Scientist: How does a binder grip a helical surface where charged groups sit beside aromatic rings and aliphatic side chains? That is the problem posed by this site on a DUF86 domain-containing protein from Clostridium.

The target is: MNEQFEALKSVKEYMVNLINGIERAVEYFQAGEERKACELISPITEGIQWMSEALMLTKNIHHQDITLQDMNEKLKEIVEAFENEDFILIADLFEYELKPILEDIQKNINKVVVS

The starting nanobody is: QVQLVESGGGLVQAGDSLRLSCAASGRTLSNHMGGWFRQALGKEREFVAVISWDGSSTYYTDSVKGRFTISRDNAKNTVYLQMNSLKPEDTAVYYCARLHADGRAAAKVDFFYNYWGQGTQVTVSS

Modelled complex:
């Protein structure tokens, strides 16, 4: 299996945990456990940045360029909302903006990498 | 299919040393960070140590700094945890794990890790 497919397989496996992390952060926000939720923001953004780099390096086999641009714009909005301590906005951005983008990427990656 | 197998656990006395090994099989993980977590009875699983894919960076939880050393041998696809000056509070099941993500924050959170070993018991008697 070539190096690009191995990288994409790693992305596929990582995205399961990344989406679960976002869901857990939303649950913490909704339960009023804002400190626990905020502790997940850095891990989530770092994970998305790694995923974006891996997807850029493998774009010849999956063609996710447009979705990556939308995701990066949402990360900037999340960072700004965090700086403003707008926790309701952060939760909304995670659940209704960022998560659907990641789920679309996951769906397309699953079609390319059949395990 | 990736499998991680820990070895080197056991029963020792306070002040003793142990070396844990975590061998990966089925796939080369030389581009993954290698991590160790532990779970004491009745407690949540906690981060212990992590090493970057090339070995250039290591991070430790405060309670083990200066006593534990994480290392890796990519030719053997193995990550090690040297545990010196063991204390009874180090008693736990130790789990190795691997993560393909570059980030100190993500590396400390267990649910970001994709591959896990079955765990090895370390018991430190007083």
């Amino acid at each position: 299996m070539n190096e690009q497919f191995e990288a994409l397989k790693s992305v596929k496996e990582y995205m399961v945990n990344l989406i679960n992390g976002i869901e857990r952060a939303v649950e913490y926000f909704q339960a009023g456990e804002e400190r626990k939720a905020c502790e997940l923001i850095s891990p989530i953004t770092e994970g998305i940045q790694w995923m974006s780099e891996a997807l850029m390096l493998t774009k010849n086999i999956h063609h996710q360029d447009i979705t990556l641009q939308d995701m990066n714009e949402k990360l900037k909005e999340i960072v700004e909302a965090f700086e403003n301590e707008d926790f309701i906005l952060i939760a909304d951005l995670f659940e209704y903006e960022l998560k659907p983008i990641l789920e679309d990427i996951q769906k397309n990656i699953n079609k390319v990498v059949v395990s | 299919q990736v499998q991680l197998v820990e070895s080197g656990g056991g029963l020792v006395q306070a002040g003793d040393s142990l070396r844990l090994s975590c061998a990966a099989s089925g796939r080369t993980l030389s581009n993954h960070m290698g991590g160790w977590f532990r779970q004491a009875l009745g407690k949540e699983r906690e981060f212990v140590a992590v090493i970057s894919w090339d070995g250039s960076s290591t991070y430790y939880t405060d309670s083990v700094k200066g006593r534990f050393t994480i290392s890796r041998d990519n030719a053997k696809n193995t990550v090690y945890l040297q545990m010196n000056s063991l204390k009874p509070e180090d008693t736990a099941v130790y789990y190795c794990a691997r993560l393909h993500a570059d980030g100190r924050a993500a590396a400390k959170v267990d649910f970001f890790y994709n591959y896990w070993g079955q765990g090895t018991q370390v018991t430190v008697s007083s």

Colleague: The structures and binding effects here all come from computed models, not measurements. Numbering runs sequentially along each chain, without an antibody scheme. Initially, the nanobody's CDR3 lies across the target's helices, touching Tyr14, Pro43 and Trp50 among others, while Arg27 in CDR1 forms salt bridges with target Glu6 and Glu13.

Scientist: Does F112Y, in CDR3, gain or lose affinity?

Colleague: It loses predicted affinity. Binder Phe112 rests against target Tyr14, Leu18, Pro43 and Ile44, whereas the tyrosine variant has no reliable pose. An added hydroxyl may suit this largely nonpolar patch poorly.

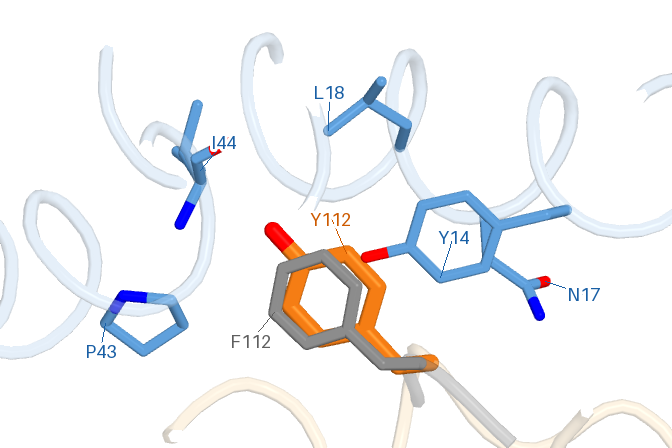
F112Y near target Tyr14, Leu18, Pro43 and Ile44, with the old side chain gray, the new one orange and target residues blue. In every panel, a dashed line is a polar contact in that particular model; the description keeps to bonds found in a majority of the models.

Scientist: Does Y113R/N114Q outperform the starting design?

Colleague: No, it is predicted to underperform. Binder Tyr113 grazes target Asn17, and binder Asn114 hydrogen-bonds to the backbone of target Glu13. The variant cannot be placed confidently, and neither swap can be blamed alone.

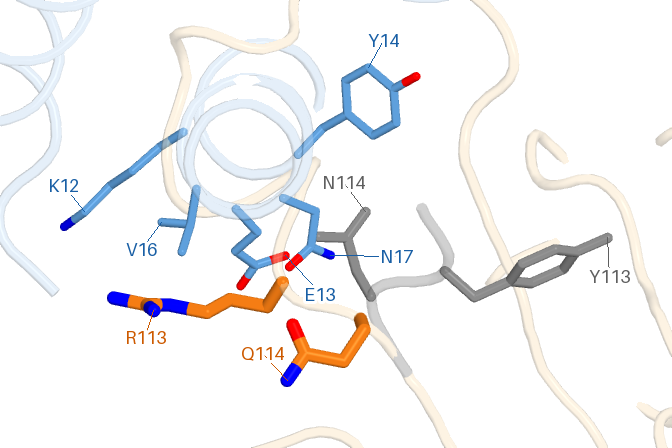
Y113R/N114Q laid onto the earlier pose, near target Glu13, Tyr14 and Asn17.

Scientist: Does A105F bring stronger binding?

Colleague: No, modelled binding weakens. Binder Ala105 sits against target Ser42 and Pro43, with its backbone bonded to Glu46. A ring may not fit there, although the variant's placement is too uncertain to tell.

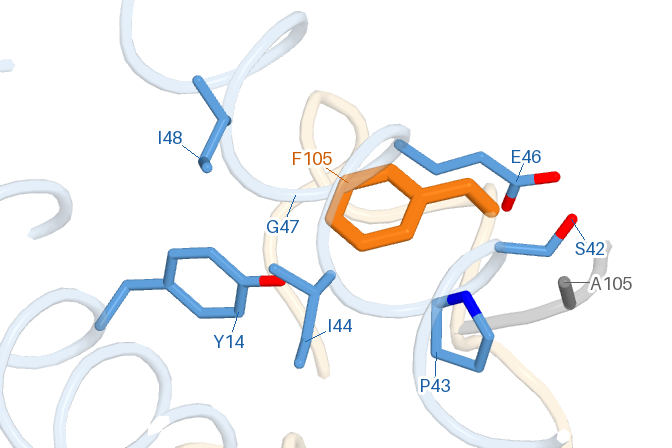
A105F laid onto the earlier pose, near target Ser42, Pro43 and Glu46.

Scientist: Is N114V likely to make the nanobody stickier?

Colleague: Yes, it is predicted to be far stickier. Valine trades asparagine's hydrogen bond for packing against target Glu13 and Tyr14, suggesting that nonpolar contact is worth more here. Binder Phe112 also exchanges target Ile44 for Gly21, and binder Val109 leaves target Pro43. This becomes the working design.

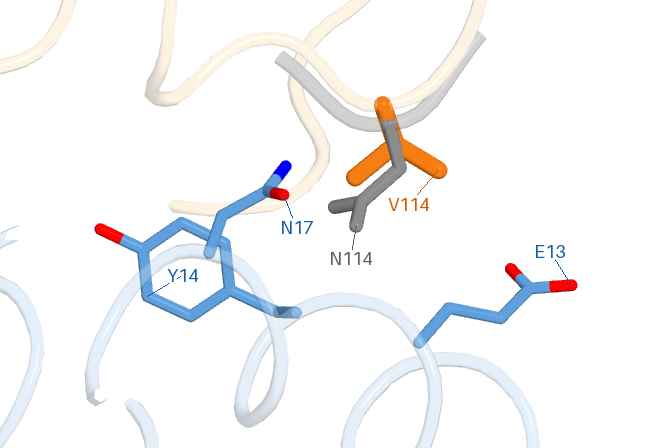
N114V beside target Glu13, Tyr14 and Asn17.

Scientist: Is adding Y113V predicted to give a better binder?

Colleague: No, a far worse one. Binder Tyr113 now hydrogen-bonds through its backbone to target Asn17, while the variant finds no dependable pose. Valine has the same backbone groups, so perhaps its branched side chain disturbs the loop's shape.

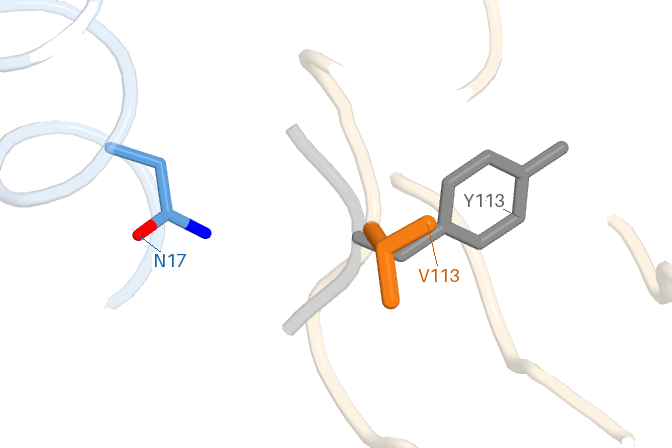
Y113V laid onto the earlier pose, beside target Asn17.

Scientist: What does L99A do to affinity?

Colleague: Predicted affinity falls sharply. Binder Leu99 leans on target Tyr14. Alanine is probably too short to fill that space, and how the variant would dock is unclear.

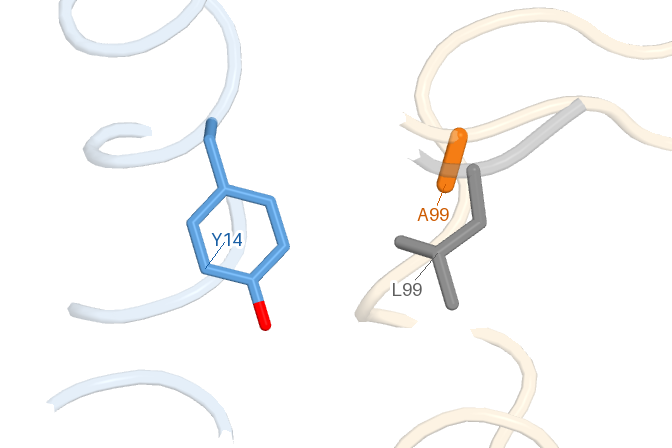
L99A beside target Tyr14.

Scientist: Does F111W outperform the working design?

Colleague: No, it is expected to fall far short. Binder Phe111 covers target Gly21, Arg24 and Leu40. Glycine leaves room for a ring against a helix, but tryptophan's may be too large. No trustworthy pose emerges to check that.

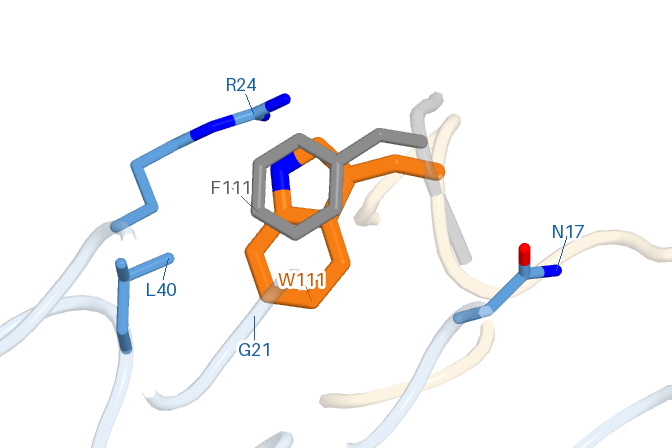
F111W near target Gly21, Arg24 and Leu40.

Scientist: Does D102V strengthen binding?

Colleague: Yes, stronger binding is predicted. Binder Asp102 touches target Trp50, whereas valine reaches both Trp50 and Tyr14. A hydrocarbon plausibly suits those rings better than a carboxylate. Binder His100 gains a hydrogen bond to target Glu13, although binder Val114 loses contact with that residue and binder Arg27 loses bonds to target Glu6 and Ser10. The working design now carries D102V/N114V.

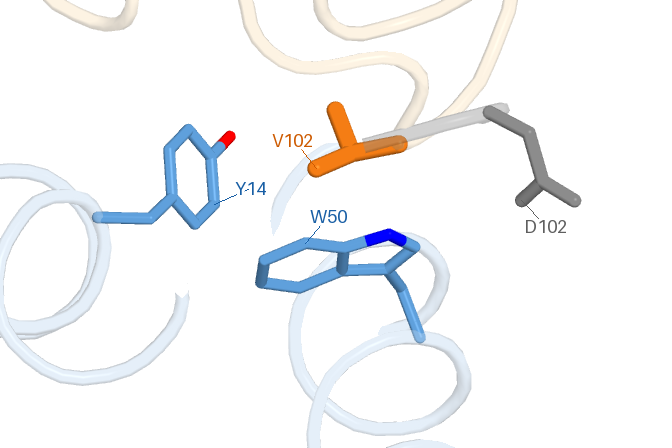
D102V beside target Tyr14 and Trp50.

Scientist: Would L99M make it stickier?

Colleague: No, much less sticky in the prediction. Unlike leucine, methionine only brushes target Tyr14. Binder His100 also loses its contacts with target Glu13 and Tyr14, and new contacts with target Trp50 and Pro43 apparently fail to compensate. Together with the alanine result, this suggests that leucine's shape matters.

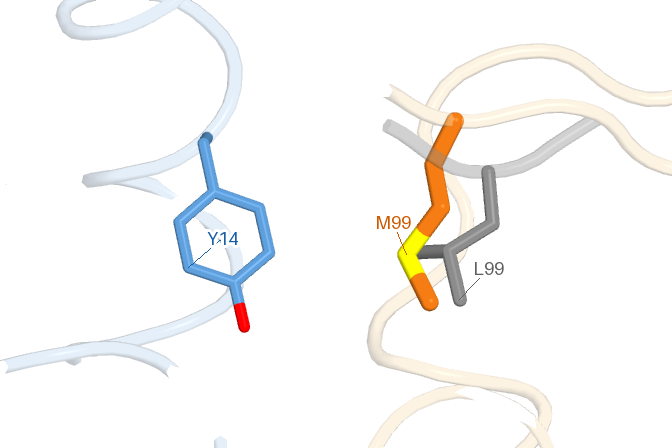
L99M beside target Tyr14.

Scientist: Is the F111Y variant the better binder?

Colleague: No, it is predicted to be worse. Tyrosine hydrogen-bonds to target Arg24 and Tyr28 and still leans on Arg24. However, it gives up phenylalanine's packing against target Gly21 and Leu40 and the backbone bond to Asn17. The new polar contacts seem a poor exchange.

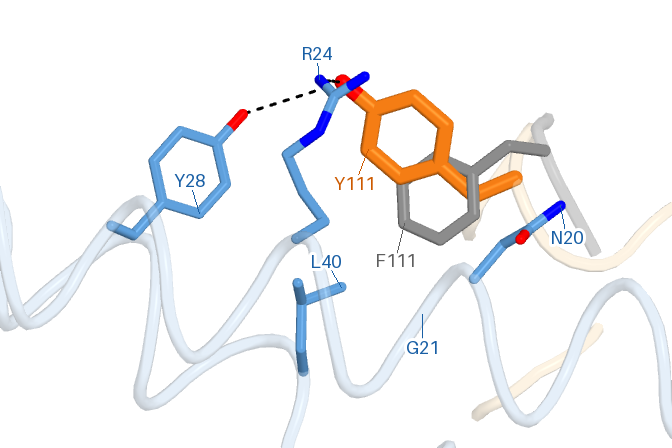
F111Y near target Gly21, Arg24, Tyr28 and Leu40.

Scientist: Does M33A/A101P gain or lose affinity?

Colleague: It gains predicted affinity. Binder Ala101 hardly reaches target Trp50, whereas proline lies against it and adds a backbone hydrogen bond. Proline may also stiffen the loop. Binder Val114 gains packing against target Glu13 and Tyr14, while binder Leu99 and Ala106 lose contacts with target Tyr14 and Glu46, respectively. Position 33 in CDR1 has no consistent target contact either way, but the swaps come together, so the credit cannot be divided. Both join the working design.

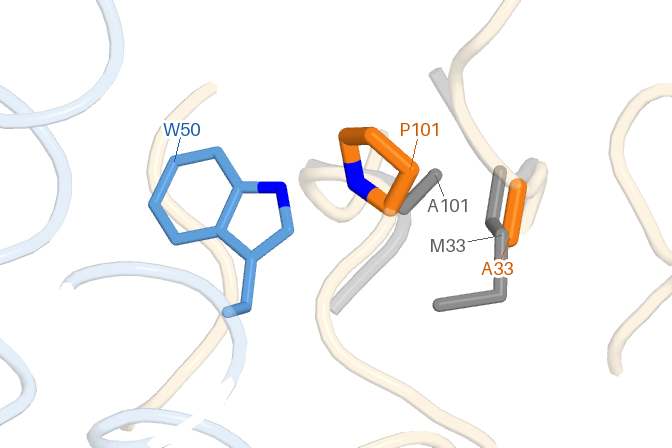
M33A/A101P, with target Trp50 shown.

Scientist: Does R104Q/Y115F outperform that design?

Colleague: No, predicted performance is on par. Binder position 104 bonds to target Glu46 through its backbone, which glutamine preserves. Binder Tyr115 touches and hydrogen-bonds to target Glu13, while phenylalanine scarcely reaches it. Other contacts shift too, without clearly explaining the tie. Neither swap is kept.

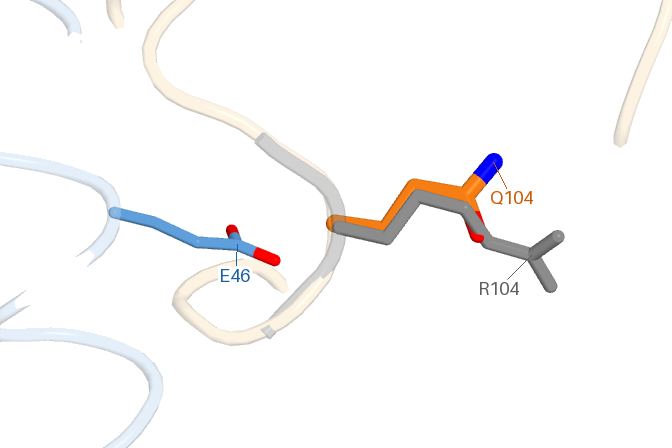
R104Q beside target Glu46.

Scientist: Does Y113N/V114R produce stronger binding?

Colleague: No, computed binding weakens greatly. In the working design, Tyr113 bonds to target Asn17, and Val114 contacts target Glu13 and Tyr14. Arginine could in principle pair with that glutamate, but the variant has no convincing pose, and the two swaps' effects cannot be separated.

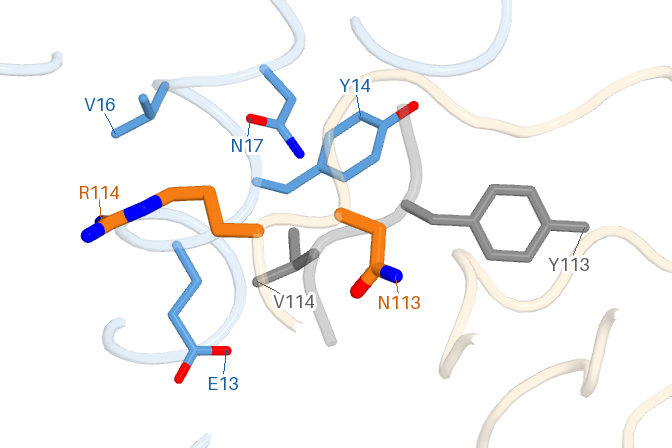
Y113N/V114R laid onto the earlier pose, near target Glu13, Tyr14 and Asn17.

Scientist: Is P101V likely to add stickiness?

Colleague: No, the variant is predicted to be far less sticky. Valine still touches target Trp50 but lacks proline's backbone bond, and binder Phe112 leaves target Gly21. Some contacts return elsewhere, yet this single swap suggests that proline's backbone geometry matters.

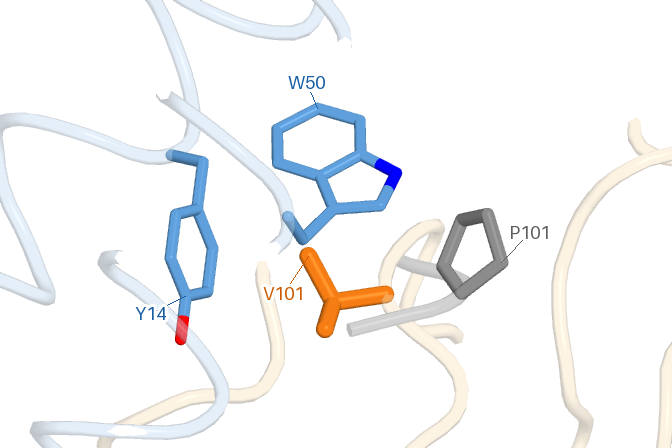
P101V near target Tyr14 and Trp50.

Scientist: Is F112L predicted to bind better?

Colleague: No, much worse. Leucine keeps phenylalanine's contacts with target Tyr14 and Asn17 but misses Gly21 and Pro43. Binder Phe111 also loses its backbone bond to target Asn17. The smaller side chain seems unable to span the patch.

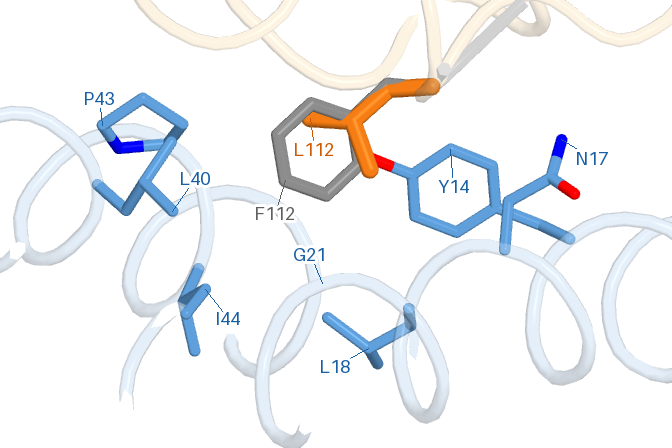
F112L near target Tyr14, Asn17, Gly21 and Pro43.

Scientist: Does F111D raise or lower affinity?

Colleague: It lowers predicted affinity steeply, leaving no credible pose. The ring covering target Gly21, Arg24 and Leu40 gives way to a short, charged group. Any attraction to that arginine apparently cannot replace the packing.

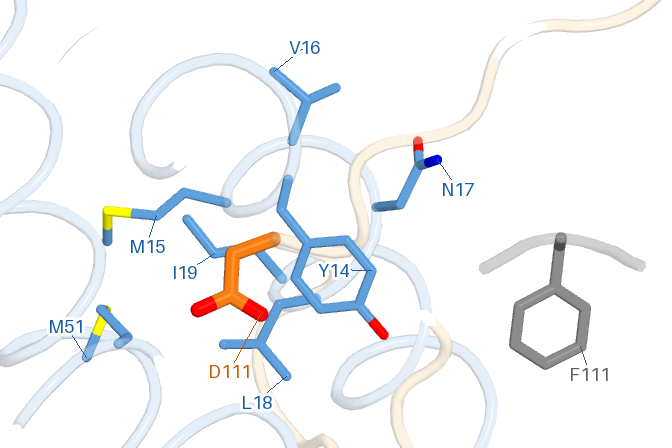
F111D laid onto the earlier pose, with target Tyr14, Asn17 and Leu18 shown.

Scientist: Which design comes out best overall?

Colleague: The one carrying M33A/A101P/D102V/N114V, which is predicted to bind far better than the start and has a confidently modelled interface.

Its sequence is: QVQLVESGGGLVQAGDSLRLSCAASGRTLSNHAGGWFRQALGKEREFVAVISWDGSSTYYTDSVKGRFTISRDNAKNTVYLQMNSLKPEDTAVYYCARLHPVGRAAAKVDFFYVYWGQGTQVTVSS

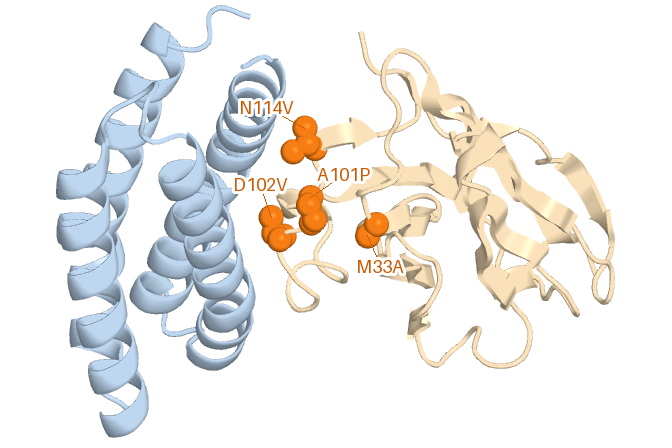
The final complex, with the target pale blue, the binder pale orange and side chains that differ from the start as orange spheres.

Scientist: So what does this target want from a binder?

Colleague: The predictions favor closely fitted nonpolar side chains in CDR3: proline at 101 against target Trp50, valine at 102 against Tyr14 and Trp50, and valine at 114 against Glu13 and Tyr14. Phenylalanines at binder 111 and 112 cover the area around target Gly21 and beat every replacement tried. Around this packing, the binder's backbone bonds to target Asn17 and Glu46, while binder Arg27, His100 and Tyr115 make polar contacts with target Glu13.

They also favor keeping the binder's small Ala105, its Tyr113 and its Leu99, although that leucine's packing against the target is absent from the final model. Binder positions 104 and 115 tolerate the paired swap tried. Avoid bulk at 105, a change in size or added polarity at 111 and 112, and giving up fitted packing just to gain a side-chain hydrogen bond.